# Mutating a nanobody against a DUF4224 domain-containing protein

The target is a DUF4224 domain-containing protein from Comamonadaceae.

Target sequence: MSDLTLSPDEIAAITGYRSSTRQLNQLHARGFVRAYIGPRGVVLERAHYEAVCRGEYDKRPERKAANLDFLRVGRSVA

Starting nanobody, numbered sequentially along the chain: QVQLQESGGGLVQPGGSLRLSCAASGRTFSAYLMGWFRQAPGKGREFVASIPPISPITDYTDSVKGRFTISRDNAKNTMYLQMNNLKPEDTATYYCARGKGVSLRRGPEDYDHWGQGTQVTVSS

Backbone model:
């Protein structure tokens, strides 16, 4: 189960906070839109984390545009 | 406030190995994409590799795939680049850089902090 979501230490590391509210606010601001607060603190699915890292979850959903680096290289201004 | 310092460069023969380190100051290392770039004299900065805060997801320029391995230790605020089977074409000043966010990026414009560089020379 812990492999399916980031651990509390991993969440603290990528947000810089230990407070669940501050962690969630930071994650949402950085594009982790599916993160939420669960019974044991912030929940961030590893698959979602990886998708955001690959650029698959920007503020404007882009279907089949899994190579967002191509768009970034072209200086996409939205 | 964010300072990056590379180390581990040097002179090595073709086929040799080096391990570069990038020490970061500040509380935000573990929150950002980190990357390595290199620059040979008279050329622009070339993307080498990048690594998100957590995950085995990594990105490499084609010429170093299979030879270079990027890693990071968020507890020590340090990023590494293990360089194996070095070639004369790898000769350059190597820079560590902090990305503006978490997503993989290859363009220098997506990185907002840079180290001063460490020289790697591969020569017979």
């Amino acid at each position: 189960m812990s492999d399916l979501t980031l651990s509390p230490d991993e969440i603290a590391a990528i947000t810089g906070y230990r407070s669940s509210t501050r962690q969630l606010n930071q994650l949402h601001a950085r594009g982790f839109v599916r993160a939420y607060i669960g019974p044991r603190g912030v929940v961030l699915e590893r698959a979602h984390y990886e998708a955001v890292c690959r650029g698959e979850y920007d503020k404007r959903p882009e279907r089949k545009a899994a190579n967002l680096d191509f768009l970034r290289v072209g200086r996409s201004v939205a | 406030q964010v300072q990056l310092q590379e180390s581990g460069g040097g002179l090595v023969q073709p086929g040799g190995s080096l391990r570069l380190s990038c020490a970061a100051s500040g509380r935000t290392f573990s929150a950002y994409l980190m990357g390595w770039f290199r620059q040979a004299p008279g050329k622009g900065r070339e993307f080498v590799a990048s690594i998100p805060p957590i995950s085995p997801i990594t990105d490499y320029t084609d010429s170093v795939k299979g030879r270079f391995t990027i890693s990071r230790d968020n507890a020590k605020n340090t990023m590494y680049l293990q360089m194996n089977n070095l070639k004369p074409e790898d000769t350059a000043t190597y820079y560590c850089a902090r990305g503006k966010g978490v997503s993989l990026r290859r363009g220098p414009e997506d990185y907002d902090h840079w180290g001063q560089g460490t020289q790697v020379t591969v020569s017979s």

All structures and binding effects here come from computation rather than measurement.

## Proline 56 to histidine

The starting binder has no reliable placement on the target, so its Pro56, in CDR2, has no assignable partners. The histidine variant shows essentially unchanged predicted binding and is set aside. His56 makes no lasting contact with the target.

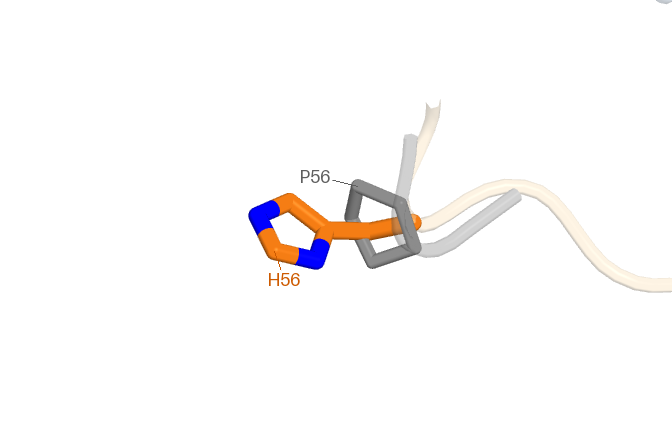
Proline 56 to histidine, with the old binder overlaid on the new pose and no target residue near enough to draw (close-ups show old side chains gray, new ones orange and target residues blue). Throughout, dashed lines are the polar contacts of just the one model drawn; the description keeps to bonds found in a majority of the models.

## Leucine 104 to isoleucine

The contacts of Leu104, in the binder's CDR3, are likewise unknown. Changing it to isoleucine is predicted to be binding-neutral, so leucine stays. The pose remains uncertain after this conservative swap.

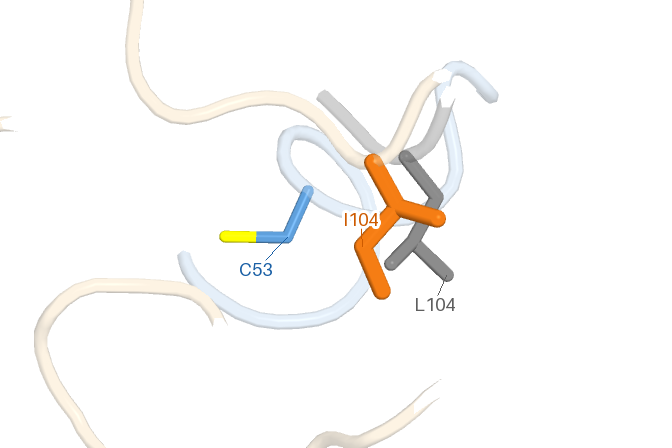
Leucine 104 to isoleucine, beside target Cys53.

## Isoleucine 54 to proline

Ile54, in CDR2, also has no defined partners. The proline variant is expected to bind less tightly than the best design so far and is dropped. Proline restricts the backbone and removes a branched hydrophobic side chain, but without a dependable pose the cause is unclear.

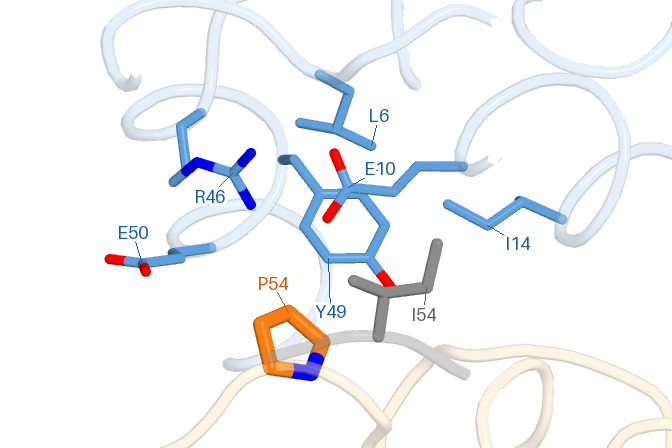
Isoleucine 54 to proline, among target Leu6, Glu10, Ile14, Arg46, Tyr49 and Glu50.

## Aspartate 59 to leucine

The binder's Asp59 lies in CDR2, its contacts unresolved. Here's what leucine does in the model: it leaves affinity about the same. Trading a charge for a hydrocarbon does not settle the pose, and aspartate stays.

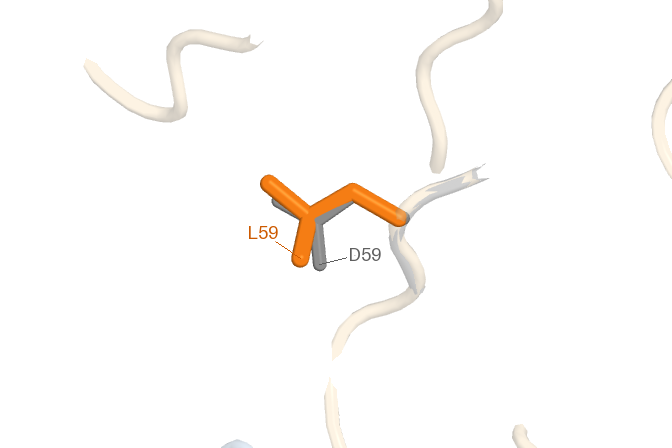
Aspartate 59 to leucine, with the old binder overlaid on the new pose and no target residue in range.

## Proline 53 to phenylalanine

Pro53 is another CDR2 residue without assigned partners. The phenylalanine variant shows similar predicted binding and is not kept. Its placement is still doubtful, so this says little about whether an aromatic ring fits.

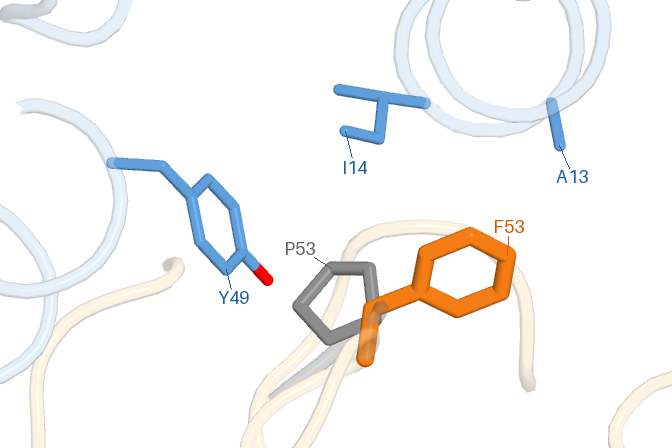
Proline 53 to phenylalanine, near target Ala13, Ile14 and Tyr49.

## Serine 103 to leucine

What Ser103 in CDR3 touches is also undetermined. Changing it to leucine is neutral for computed binding, and serine stays. The added hydrophobic bulk brings no trustworthy pose.

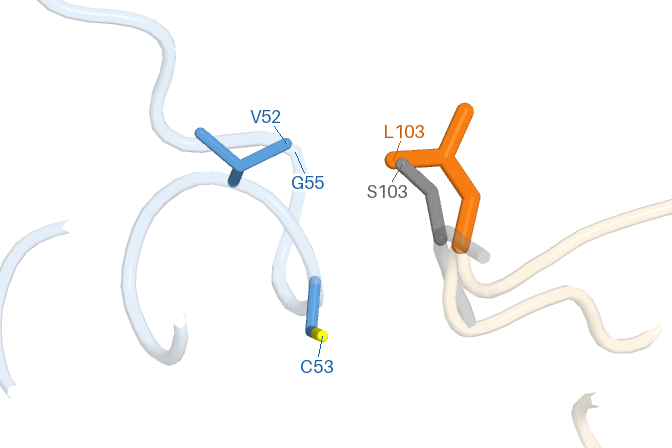
Serine 103 to leucine, near target Val52, Cys53 and Gly55.

## Serine 30 to phenylalanine, isoleucine 57 to arginine and glycine 101 to aspartate

These binder residues lie in CDR1, CDR2 and CDR3 respectively, all without defined contacts. The combined variant should, by prediction, bind less tightly than the best design so far, and it is discarded. With the pose unresolved and the mutations made together, none can be singled out.

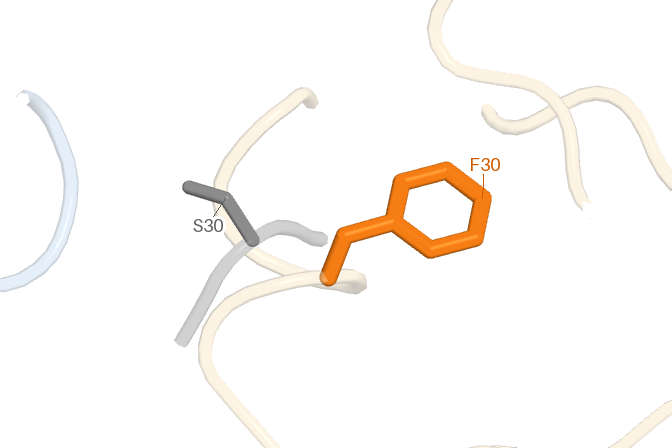
Serine 30 to phenylalanine, with the old binder overlaid on the new pose and no target residue close by.

## Alanine 31 to glutamine

Ala31, in CDR1, has no established partners either. Here's what glutamine does to this binder: it raises predicted affinity, making this the best design so far.

The binder now has a defined pose. Gln31 rests against target Ile14, Thr15 and Gly16, at a helix end, and forms a hydrogen bond involving backbone with target Arg30. The longer polar side chain probably reaches surface that alanine cannot, helping to anchor CDR1.

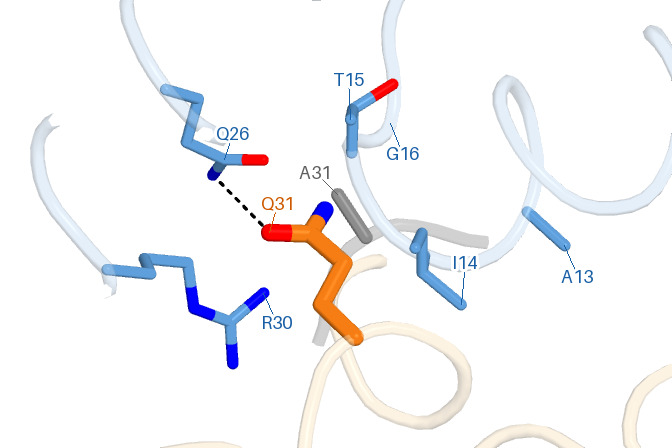
Alanine 31 to glutamine, among target Ala13, Ile14, Thr15, Gly16, Gln26 and Arg30.

## Serine 103 to arginine

With Gln31 in place, the binder's Ser103 hydrogen-bonds to the backbone of target Val52 and lies against target Cys53. The arginine variant shows improved predicted binding and becomes the best design so far.

The pose shifts, and Arg103 hydrogen-bonds to the backbone of target Arg30 while pressing against target Val52 and Asp58. Arginine's long stem and positive, hydrogen-bonding tip plausibly suit this partly hydrophobic, partly acidic patch. Leucine lacks that tip, though it was tried before the pose settled.

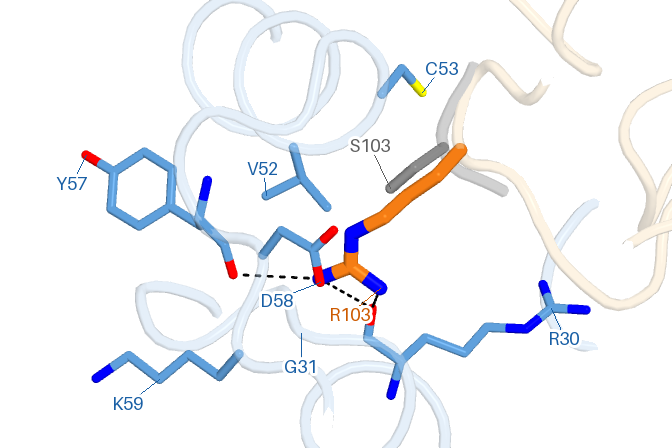
Serine 103 to arginine, with target Arg30, Gly31, Val52, Cys53, Tyr57, Asp58 and Lys59.

## Proline 56 to aspartate

The binder's Pro56 now grazes target Glu50. Changing it to aspartate is predicted to be binding-neutral, so proline stays. Asp56 finds no stable partner in this variant, and apparently little is gained or lost.

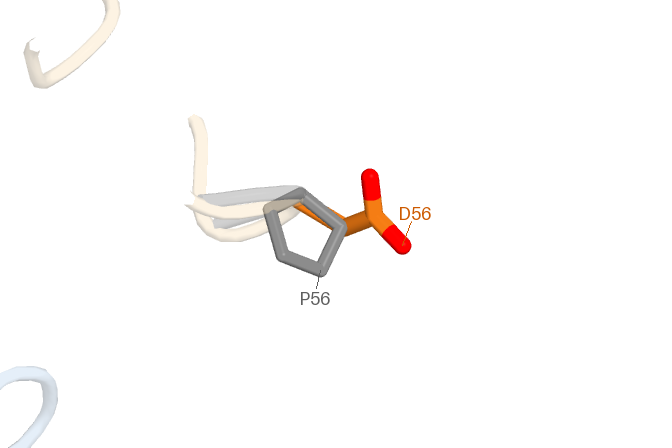
Proline 56 to aspartate, with the old binder overlaid on the new pose and no target residue near enough to show.

## Proline 53 to tryptophan

The binder's Pro53 lightly brushes target Ile14 and Tyr49. The tryptophan variant is expected to bind far less tightly than the best design so far and is rejected.

The pose becomes unreliable again. The large ring may not fit, or the loop may depend on proline's rigidity. Phenylalanine was neutral here, but that design had no settled pose to lose.

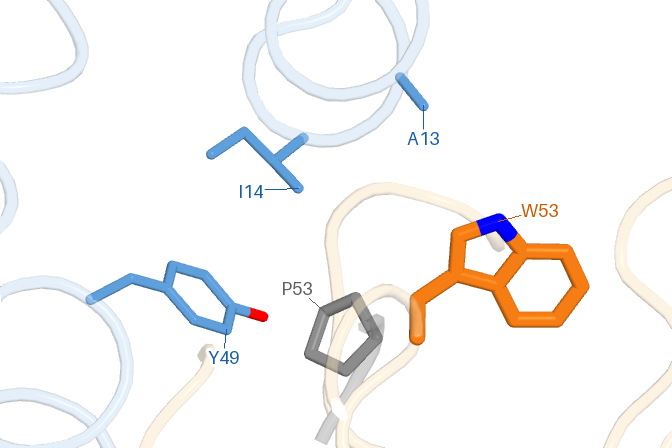
Proline 53 to tryptophan, near target Ala13, Ile14 and Tyr49.

## Isoleucine 54 to leucine

The binder's Ile54 nestles against target Glu10, Ile14 and Tyr49, with a backbone hydrogen bond to Tyr49. Here's what leucine does: it keeps modelled affinity about level, so isoleucine stays.

Leu54 preserves these contacts and also reaches target Leu6. Given the earlier loss with proline, this largely hydrophobic site seems to prefer a branched aliphatic side chain, with either shape acceptable.

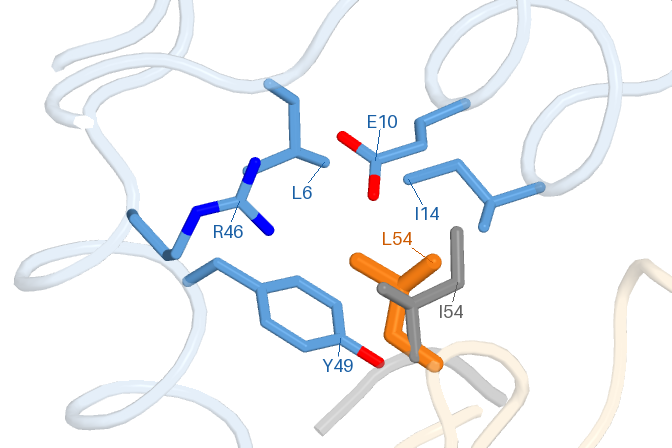
Isoleucine 54 to leucine, among target Leu6, Glu10, Ile14, Arg46 and Tyr49.

## Serine 55 to leucine, arginine 105 to glycine and aspartate 110 to glycine

Ser55 in CDR2 skims target Tyr49 and Glu50. In CDR3, Arg105 forms a salt bridge with target Asp58, while Asp110 has no regular target contact. The variant shows sharply reduced predicted binding and is discarded.

Leu55 settles against target Arg46, Tyr49 and Glu50, but neither glycine holds a contact. The binder's Arg103 loses its hydrogen bond to Arg30 and its packing with Val52, meeting target Gly55 instead. The glycines may loosen CDR3, although no mutation is tested separately.

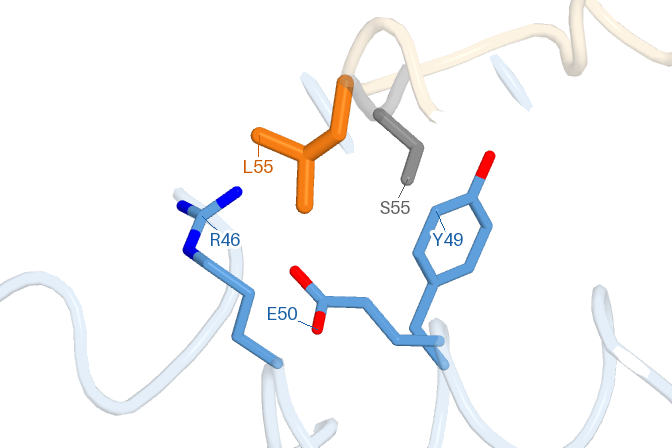
Serine 55 to leucine, beside target Arg46, Tyr49 and Glu50.

## Isoleucine 57 to phenylalanine

Ile57 in CDR2 lies along target Glu50, Cys53 and Arg54, on one helix. Changing it to phenylalanine is a loss for predicted binding, and isoleucine stays.

Phe57 keeps Glu50 and Arg54 but loses Cys53. A flat ring probably fits this helix face less snugly than a compact, branched side chain.

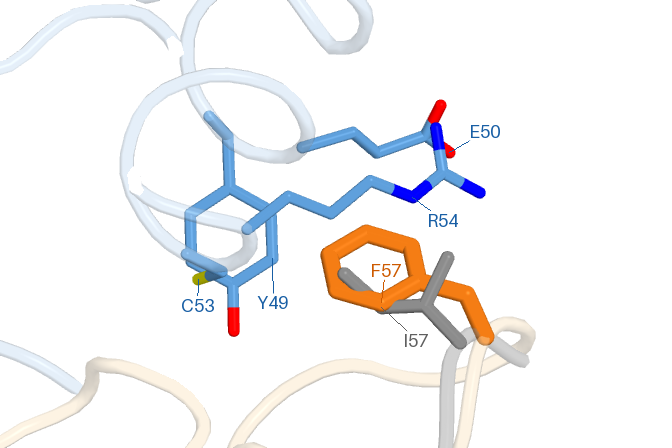
Isoleucine 57 to phenylalanine, with target Tyr49, Glu50, Cys53 and Arg54.

## Leucine 33 to alanine, proline 52 to aspartate and proline 56 to aspartate

Leu33 in CDR1 has no persistent target contact. In CDR2, Pro52 sits against target Cys53 and Pro56 grazes target Glu50. This variant is predicted to bind far more tightly than the best design so far and takes its place.

Ala33 still holds no contact. Asp52 hydrogen-bonds to target Tyr49 and lies against it. Asp56 meets target Arg46, Tyr49 and Glu50, forming a salt bridge with Arg46 despite Glu50's nearby negative charge. Elsewhere, the binder's Ile54 gains target Leu6 but loses its backbone hydrogen bond to Tyr49. Arg103 gains target Cys53, and Arg105 gives up its salt bridge.

Asp56 alone was neutral, so any benefit from it appears to depend on the accompanying mutations. Replacing both prolines may let CDR2 present its carboxylates to the target, but the credit belongs to the set.

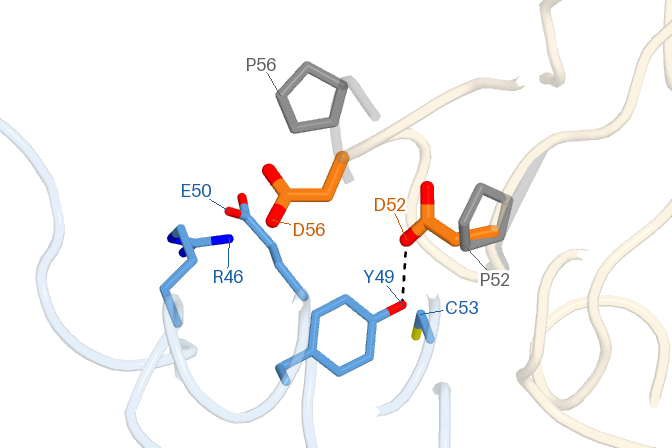
Proline 52 and proline 56 to aspartate, with the old binder overlaid on the new pose, near target Arg46, Tyr49, Glu50 and Cys53.

## Leucine 104 to glycine, arginine 105 to histidine and aspartate 110 to asparagine

In CDR3, Leu104 shares a backbone-to-backbone hydrogen bond with target Cys53, Arg105 just reaches target Asp58, and Asp110 has no stable target partner. Here's what the combination does: it greatly lowers predicted affinity, and it is dropped.

Gly104 only brushes Cys53, and neither His105 nor Asn110 holds a contact. The binder's Ile57 loses Cys53, while Arg103 again trades Arg30 and Val52 for target Gly55. Glycine could in principle make the same backbone bond, so a change in loop shape seems likely, though which mutation causes it is unknown.

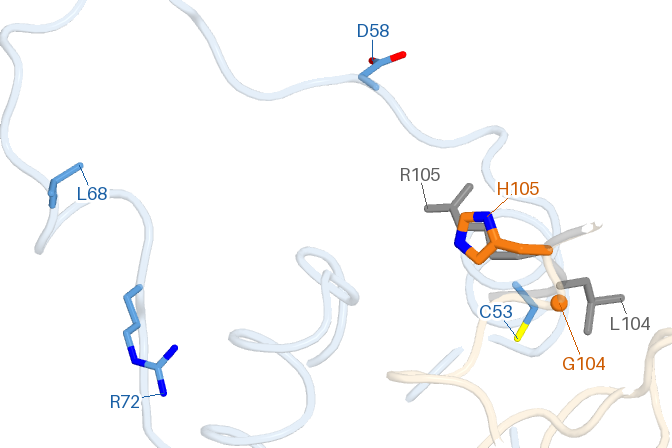
Leucine 104 to glycine and arginine 105 to histidine, with target Cys53, Asp58, Leu68 and Arg72.

## What this target wants from a binder

The best design overall carries Gln31, Ala33, Asp52, Asp56 and Arg103. It has a confidently modelled interface and far better predicted binding than the start.

Final sequence: QVQLQESGGGLVQPGGSLRLSCAASGRTFSQYAMGWFRQAPGKGREFVASIDPISDITDYTDSVKGRFTISRDNAKNTMYLQMNNLKPEDTATYYCARGKGVRLRRGPEDYDHWGQGTQVTVSS

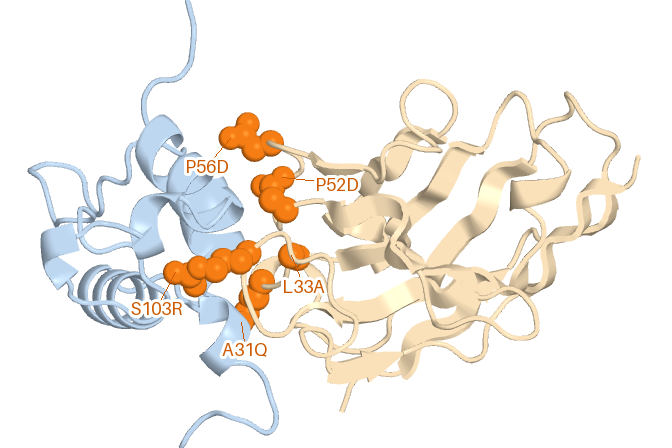
The final complex, with the target pale blue, the binder pale orange and the side chains that differ from the start as orange spheres.

In CDR1, the predictions favor a long polar glutamine at 31, against target Ile14, Thr15 and Arg30. Beside it, Ser30 hydrogen-bonds to the backbone of target Ala13.

In CDR2, they favor isoleucine or leucine at 54 for the patch around target Leu6, Ile14 and Tyr49, and isoleucine at 57 against target Glu50, Cys53 and Arg54. Aspartates at 52 and 56, favored as a set with Ala33, engage target Tyr49 and Arg46.

In CDR3, they favor arginine at 103, which in the final model hydrogen-bonds to target Arg30's backbone and forms a salt bridge with target Asp58. Val102 covers target Phe32 and Cys53, and Leu104 pairs its backbone with that of Cys53.

The predictions argue against tryptophan at binder position 53, proline at 54 and phenylalanine at 57. They also suggest caution around binder positions 104, 105 and 110, where both variants combining mutations disturb Arg103 and fare far worse.